# Shaping a minibinder against the UPF0235 protein EOO59_01235

A phenylalanine is the most distinctive residue of the target site, an aromatic ring on a strand just beyond a short loop containing alanine and proline. The target is the UPF0235 protein EOO59_01235 from Cytophagales, and its partner is a 90-residue minibinder. All structures and binding changes described here are computed predictions, not observations.

Target sequence: MTLHLHAKPNARRNQLLPGPDGRWTVRLAAPPQAGQANAELLAFLAGVFGVPKRDVQLLSGHAAPFKKVEIRGLSDEAGTQLLARYGP

Starting binder sequence: GVYLSFKEIERILELVAKMFVKEQKKILKEYKKKGEEIKESDGKKILDEIYEKVKKRLKGDKKKLQVLDMYYEAFDESEIMMIYDYLKNQ

Folding the sequences together gives this model.
């Protein structure tokens, strides 16, 4: 499953929220420095989707707000159902 | 602004992101060639330089320019810090 995100570091807590244009917003309780926000993103999404952290990979956007993440070991259907729980 | 479907926005965002990465690599090479260290204050200047270069390359393409502006405007202080941090650790 591939997920397109708008990532916002320096938040009070980790949150997965619906965003505009069918893109999810992920608020991250980690600073942007030293790769901390990217590491927190991958760990948080592993928890959300119930997969090992090694199965969550940042494909693009290492130094950008718009990130593309691959989540392995999960069908697109199962991932979409999990995401629906965080929708409006 | 021009109308853009979700799939068009997604496709163009990927294009713009790739163009930004390419320009970031060029800028990093310039710093290394000059023996200069990237400073925290350079993050905004680097972002603005890349934006202007990409904007010139997309001149005349209204859809891609609209998505470029959306991409650029998503960088606030935290994302500008990510640019600095990423590049200094390369």
């Amino acid at each position: 499953m591939t997920l397109h995100l708008h990532a916002k570091p320096n938040a009070r807590r980790n949150q997965l929220l619906p965003g505009p244009d069918g893109r999810w917003t992920v608020r991250l309780a980690a600073p942007p420095q030293a790769g901390q926000a990217n590491a927190e993103l991958l760990a948080f999404l592993a928890g959300v989707f119930g997969v090992p952290k090694r199965d969550v990979q940042l494909l693009s956007g290492h130094a950008a707000p718009f990130k593309k993440v691959e989540i392995r070991g999960l069908s697109d259907e199962a991932g979409t159902q999990l995401l629906a729980r965080y929708g409006p | 602004g021009v109308y853009l479907s979700f799939k068009e926005i997604e496709r163009i965002l990927e294009l713009v992101a790739k163009m930004f990465v390419k320009e970031q690599k060029k800028i990093l090479k310039e710093y290394k060639k000059k023996g200069e260290e990237i400073k925290e204050s350079d993050g905004k200047k680097i972002l603005d330089e890349i934006y202007e270069k990409v904007k010139k390359r997309l001149k005349g393409d209204k859809k891609k320019l609209q998505v470029l502006d959306m991409y650029y405007e998503a960088f606030d202080e935290s994302e500008i810090m990510m640019i600095y941090d990423y590049l200094k650790n390369q």

Each trial mutates the template, meaning the best design so far, and is judged against it. Mutations always refer to the binder.

## Trial 1: F75I

F75I is predicted to be harmful. It replaces an aromatic ring in a binder loop with a smaller, branched side chain. Neither the starting design nor the variant can be placed reliably on the target, so contacts cannot explain the result. The starting design remains the template.

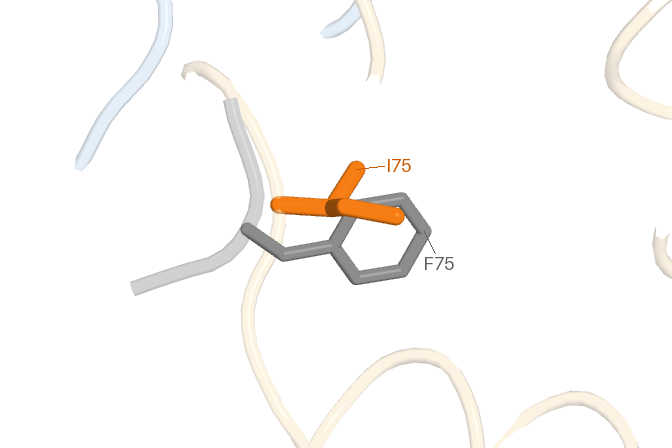
F75I, with the old binder laid onto the new pose, the old side chain gray and the new one orange; target residues, blue in close-ups, are too distant to be drawn here. Here and below, any dashes link polar atoms that lie close in one sampled model; the text goes by what most predictions agree on, which may be fewer bonds.

## Trial 2: A74M

The predicted effect of A74M is negative. A methyl group in the binder's third helix becomes a long, flexible side chain. Crowding is conceivable, but the binding geometry is uncertain both before and after, and the mutation is dropped without a structural explanation.

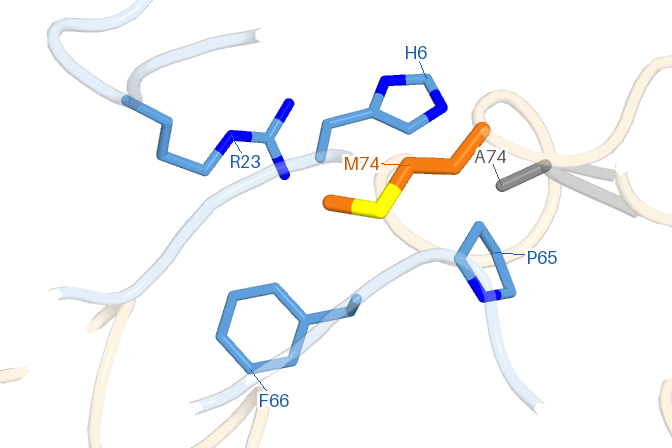
A74M, shown with target His6, Arg23, Pro65 and Phe66.

## Trial 3: S78N

S78N is predicted to be helpful. The serine design has no well-defined placement, whereas Asn78, in the binder's fourth helix, rests against target Pro9 and Asn10 and hydrogen-bonds to Asn10. Asparagine reaches farther than serine, and its amide can both donate and accept hydrogen bonds, which probably helps fix the helix against this loop. The variant becomes the template.

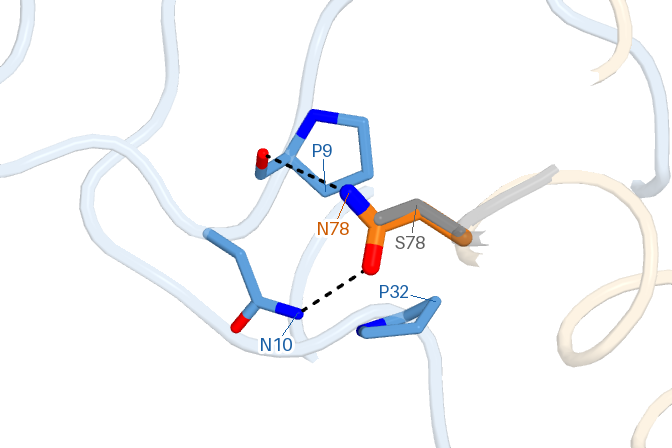
S78N, shown with target Pro9, Asn10 and Pro32.

## Trial 4: F75R/N78H

Together, F75R/N78H are predicted to be very harmful. In the template, binder Phe75 lies against target Ala64 and Pro65, while binder Asn78 engages target Pro9 and Asn10. The variant no longer has a dependable pose. Arginine brings charge to a nonpolar patch, and histidine may not reproduce the amide's hydrogen-bond geometry. Either or both could be responsible, and neither is kept.

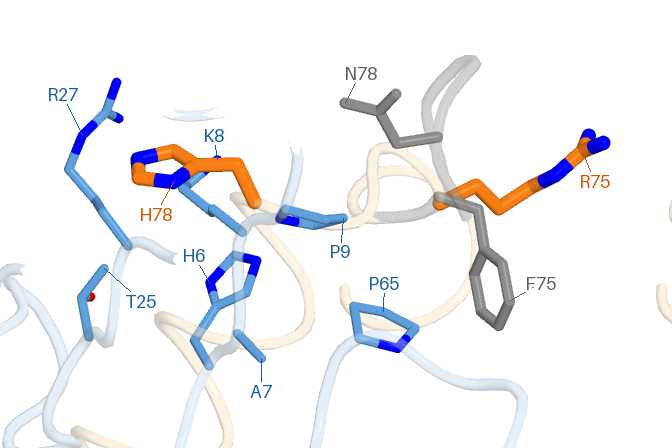
F75R/N78H, with the variant laid onto the template's pose, near target His6, Ala7, Lys8, Pro9, Thr25, Arg27 and Pro65.

## Trial 5: Y71V

Y71V has a strongly negative predicted effect. Tyr71, in the binder's third helix, covers target Ala64 and Phe66; with valine, the binder's placement becomes uncertain. Valine is probably too short to replace the ring's broad surface, and its branching near the backbone is less suited to a helix. The template keeps tyrosine.

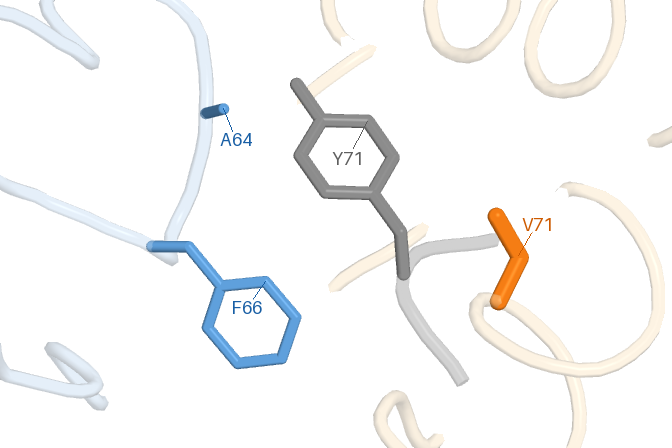
Y71V, shown with target Ala64 and Phe66.

## Trial 6: F75W

F75W is predicted to be very harmful. The fit of binder Phe75 against target Ala64 and Pro65 gives way to a complex that cannot be modelled with confidence. Tryptophan is aromatic too, but its double ring may be too large. Since isoleucine also fares worse, albeit in the starting design, this loop position seems to favor phenylalanine's particular shape. Phe75 stays.

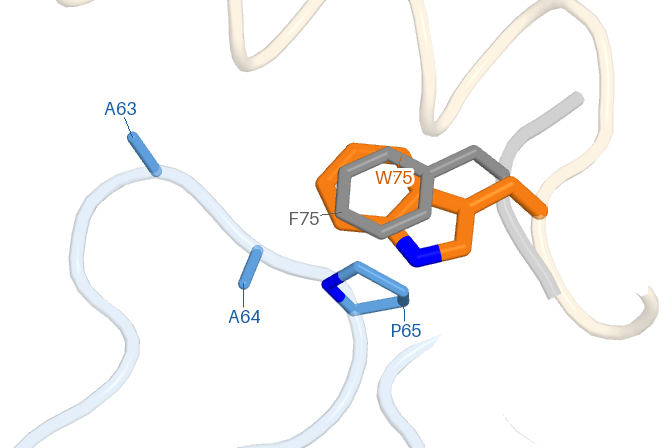
F75W, shown with target Ala63, Ala64 and Pro65.

## Trial 7: E79M

For E79M, the predicted effect is strongly positive. Glu79, in the binder's fourth helix, contacts only target Pro65, whereas methionine also reaches Pro9 and Ala64. These nonpolar side chains offer a carboxylate no partner, so a flexible hydrophobic residue plausibly packs better and costs less to remove from water.

The wider interface shifts as well. Binder Glu10 gains a salt bridge to target Arg23, while binder Glu14 loses its bridge to target Lys68. Binder Met82 exchanges target Ala63 for Ala34, and binder Met81 leaves target Gln33. E79M is carried forward.

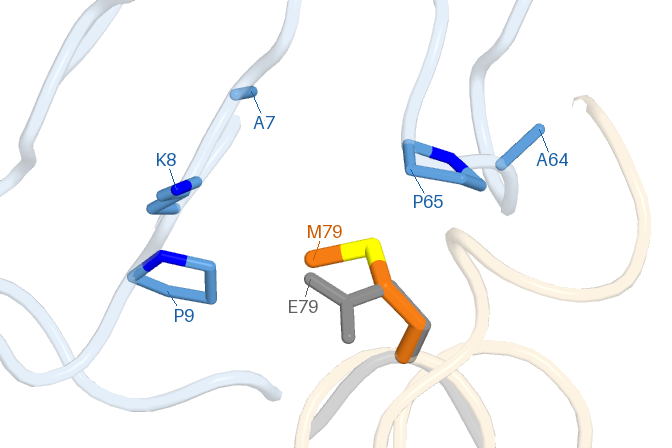
E79M, shown with target Ala7, Lys8, Pro9, Ala64 and Pro65.

## Trial 8: M82V

M82V is predicted to be very harmful. From the fourth helix, binder Met82 reaches target Pro32, Ala34 and Ala37. Valine keeps Pro32 and picks up Ala63, but loses Ala34 and Ala37. Although binder Met81 regains target Gln33, the short, branched valine probably leaves this nonpolar region underfilled. The template is unchanged.

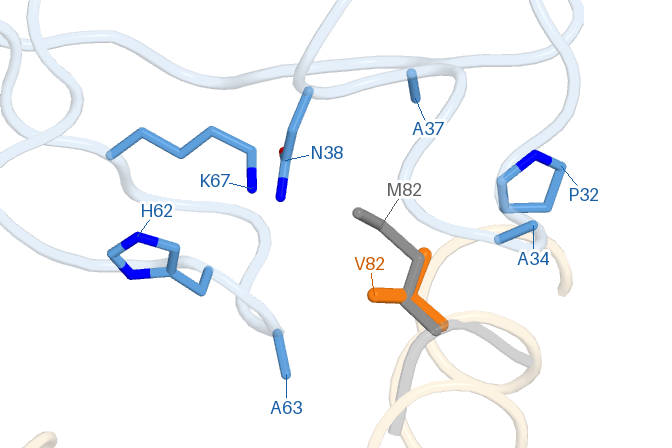
M82V, shown with target residues including Pro32, Ala34, Ala37 and Ala63.

## Trial 9: E14D/A17D

The pair E14D/A17D is predicted to be helpful. Both positions lie in the binder's first helix. Glu14 only grazes target Lys68, but the shorter Asp14 forms a salt bridge with it. Binder Ala17 has no consistent partner, and Asp17 merely brushes target Ser60, Gly61 and Ala64.

Elsewhere, binder Met81 regains target Gln33, binder Met82 moves from target Ala34 back to Ala63, and binder Glu10 loses its bridge to target Arg23. The Lys68 pairing is a plausible source of the gain, but neither mutation is tested alone. Both enter the template.

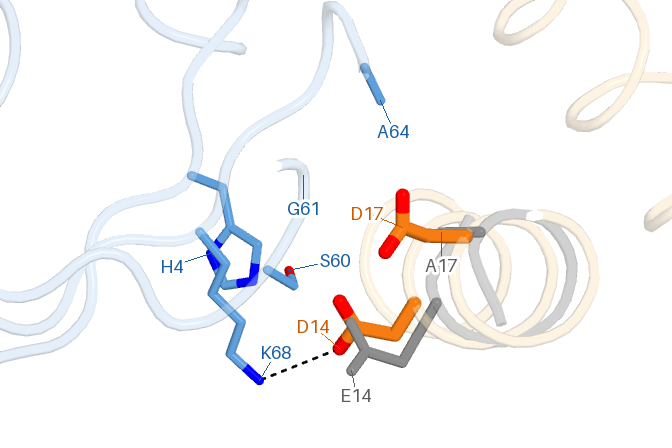
E14D/A17D, shown with target His4, Ser60, Gly61, Ala64 and Lys68.

## Trial 10: Y86I

The predicted effect of Y86I is negative. In the binder's fourth helix, tyrosine and isoleucine both lean on target His62 and Ala63. The variant even adds contacts: binder Phe6 meets target His4, binder Met79 re-engages target Ala64, and binder Asp17 hydrogen-bonds to the backbone of target Gly61. These changes do not explain the decline, though a flat ring may suit the histidine better. Tyr86 is retained.

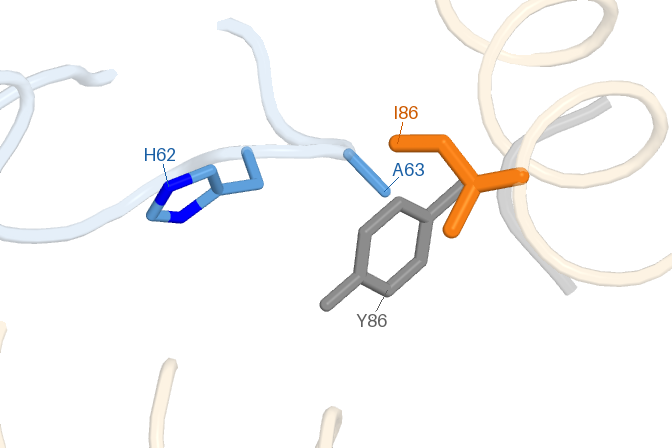
Y86I, shown with target His62 and Ala63.

## Trial 11: D85L

D85L is predicted to be very harmful. Asp85, in the binder's fourth helix, sits against target Gln33 and hydrogen-bonds to the backbone of Ala34. Leucine still touches Gln33 but cannot form that bond. Binder Met81 also loses Gln33, while binder Met79 gains target Ala64. The likely lesson is that exposed backbone needs a polar partner, even when the side chains around it are nonpolar. The template keeps aspartate.

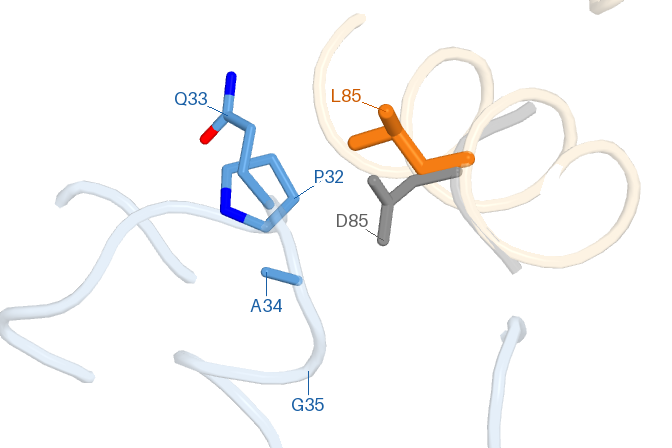
D85L, shown with target Pro32, Gln33, Ala34 and Gly35.

## Trial 12: M79S

M79S has a negative predicted effect. In the current template, binder Met79 spans target Pro9 and Pro65, whereas serine reaches only Pro65. Binder Met82 takes up contact with Pro9, and binder Asp85 adds a hydrogen bond to the backbone of target Gly35. These adjustments apparently do not replace a long nonpolar side chain linking the two loops, and methionine stays.

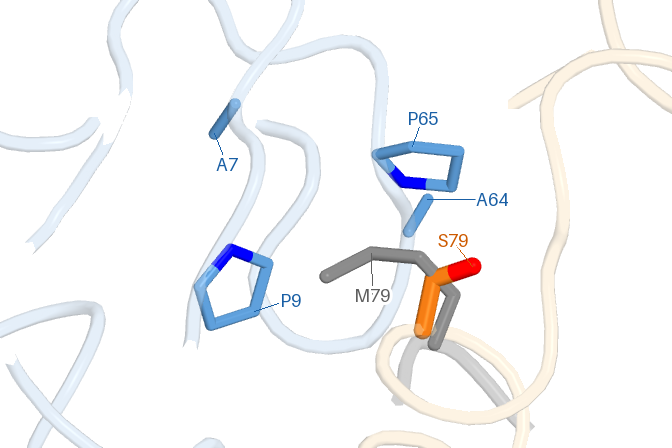
M79S, shown with target Ala7, Pro9, Ala64 and Pro65.

## Trial 13: L13W

With L13W, the predicted effect is strongly negative. Leu13, in the binder's first helix, rests on target Phe66. Tryptophan keeps that contact and extends to target His4 and Arg23, so lost contacts are not the explanation. Its bulk may strain the fit, a reminder that touching more of a target need not improve a design. Leucine remains.

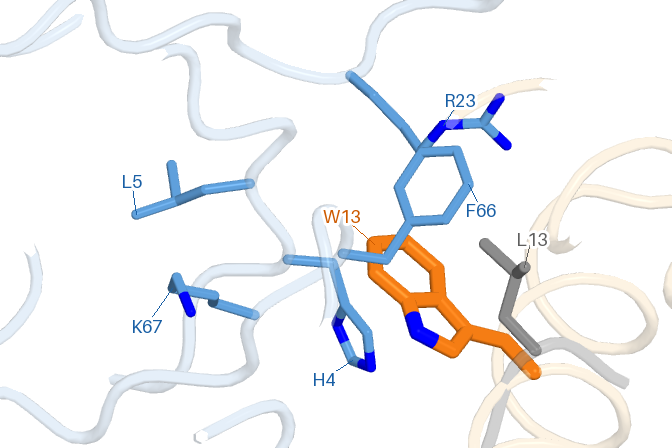
L13W, shown with target His4, Leu5, Arg23, Phe66 and Lys67.

## Trial 14: M82L

M82L is predicted to be harmful. Binder Met82 and its leucine replacement both touch target Pro32 and Ala63, leaving no obvious cause among the contacts. Taken with the valine result, this suggests that a long, unbranched chain adapts to the space better than a branched one. The mutation is set aside.

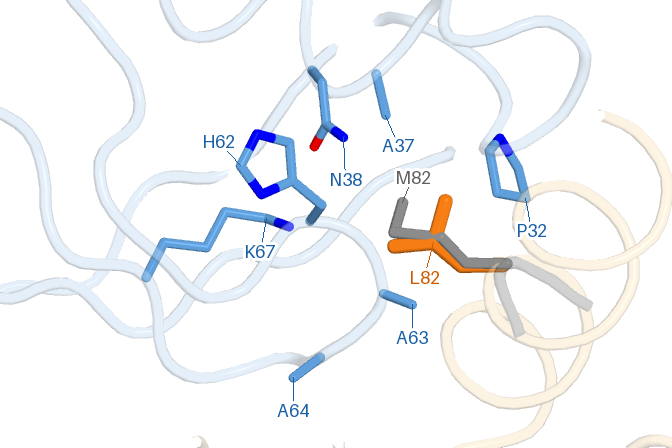
M82L, shown with target residues including Pro32, Ala37, His62 and Ala63.

## Trial 15: I9L/D17Q

The combined predicted effect of I9L/D17Q is negative. In the first helix, binder Ile9 only skims target Arg23, whereas Leu9 settles against target Asp21. Binder Asp17 lightly touches target Ser60, Gly61 and Ala64, whereas Gln17 hydrogen-bonds to the backbone of target Phe66. The apparently firmer contacts do not account for the outcome, and the two effects cannot be separated. Neither mutation is kept.

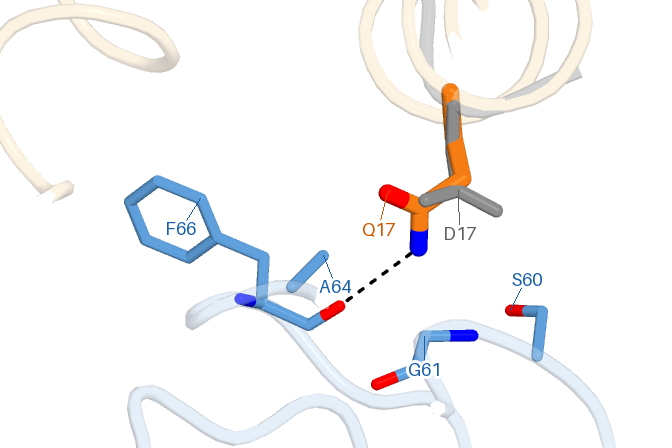
D17Q, shown with target Ser60, Gly61, Ala64 and Phe66.

## Trial 16: F6T

F6T is predicted to be helpful. Phe6, in the binder's first helix, lies against target Gly22 and Arg23; threonine instead hydrogen-bonds to the backbone of target Asp21. Binder Ile9 now packs against target Asp21 and Arg23, and binder Asp14 gains a hydrogen bond to target His4. A small hydroxyl-bearing residue probably suits this polar loop and lets its neighbors seat more closely. F6T joins the template.

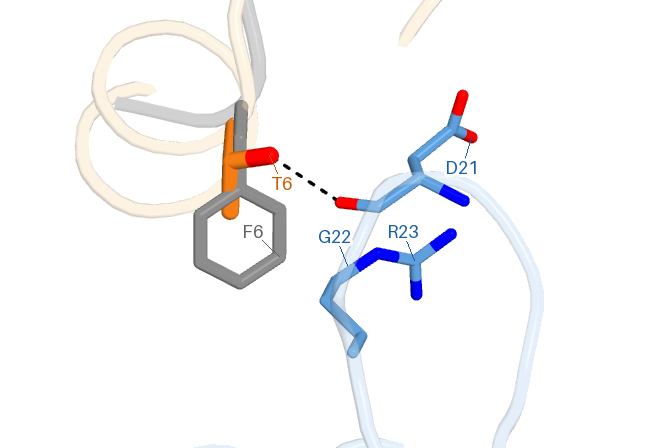
F6T, shown with target Asp21, Gly22 and Arg23.

## The resulting design

The best design overall is that of trial 16, carrying F6T/E14D/A17D/S78N/E79M. It is predicted to be far better than the start, and its interface is modelled with confidence.

Final binder sequence: GVYLSTKEIERILDLVDKMFVKEQKKILKEYKKKGEEIKESDGKKILDEIYEKVKKRLKGDKKKLQVLDMYYEAFDENMIMMIYDYLKNQ

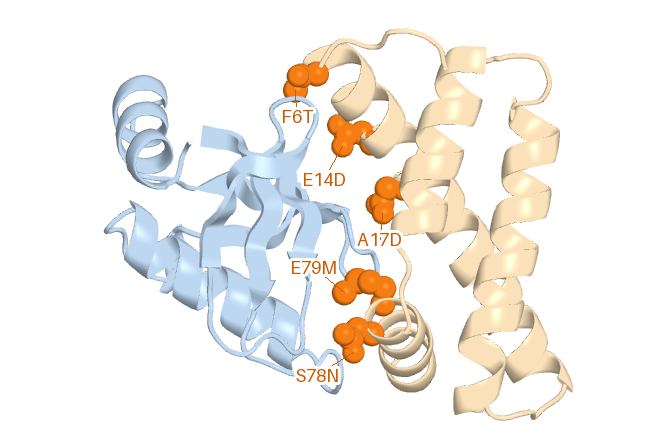
The whole final complex, with the target pale blue, the binder pale orange and the side chains that differ from the start as orange spheres.

## What this target wants from a binder

The predictions favor a closely fitted nonpolar center over target Ala64, Pro65 and Phe66, supplied by binder Leu13, Tyr71, Ala74, Phe75 and Met79. Size appears to matter as much as hydrophobicity: leucine is preferred at 13, alanine at 74, and single aromatic rings at 71 and 75. Flexible methionines are favored at 79, which also reaches target Pro9, and at 82, between target Pro32 and Ala63. Binder Tyr86 extends the packing to target His62.

Around this center, the predictions favor compact polar side chains. Binder Asn78 hydrogen-bonds to target Asn10 and the Pro9 backbone, binder Asp85 to the target's Ala34 backbone, and binder Thr6 to its Asp21 backbone. Binder Asp14 pairs with target Lys68 and His4, although its benefit is seen only together with binder Asp17.

The changes to avoid, according to the predictions, are tryptophan at binder positions 13 or 75, methionine at 74, branched aliphatic replacements at 71, 75, 82 or 86, an acidic or small polar residue at 79, and a hydrophobic residue in place of the hydrogen-bonding aspartate at 85.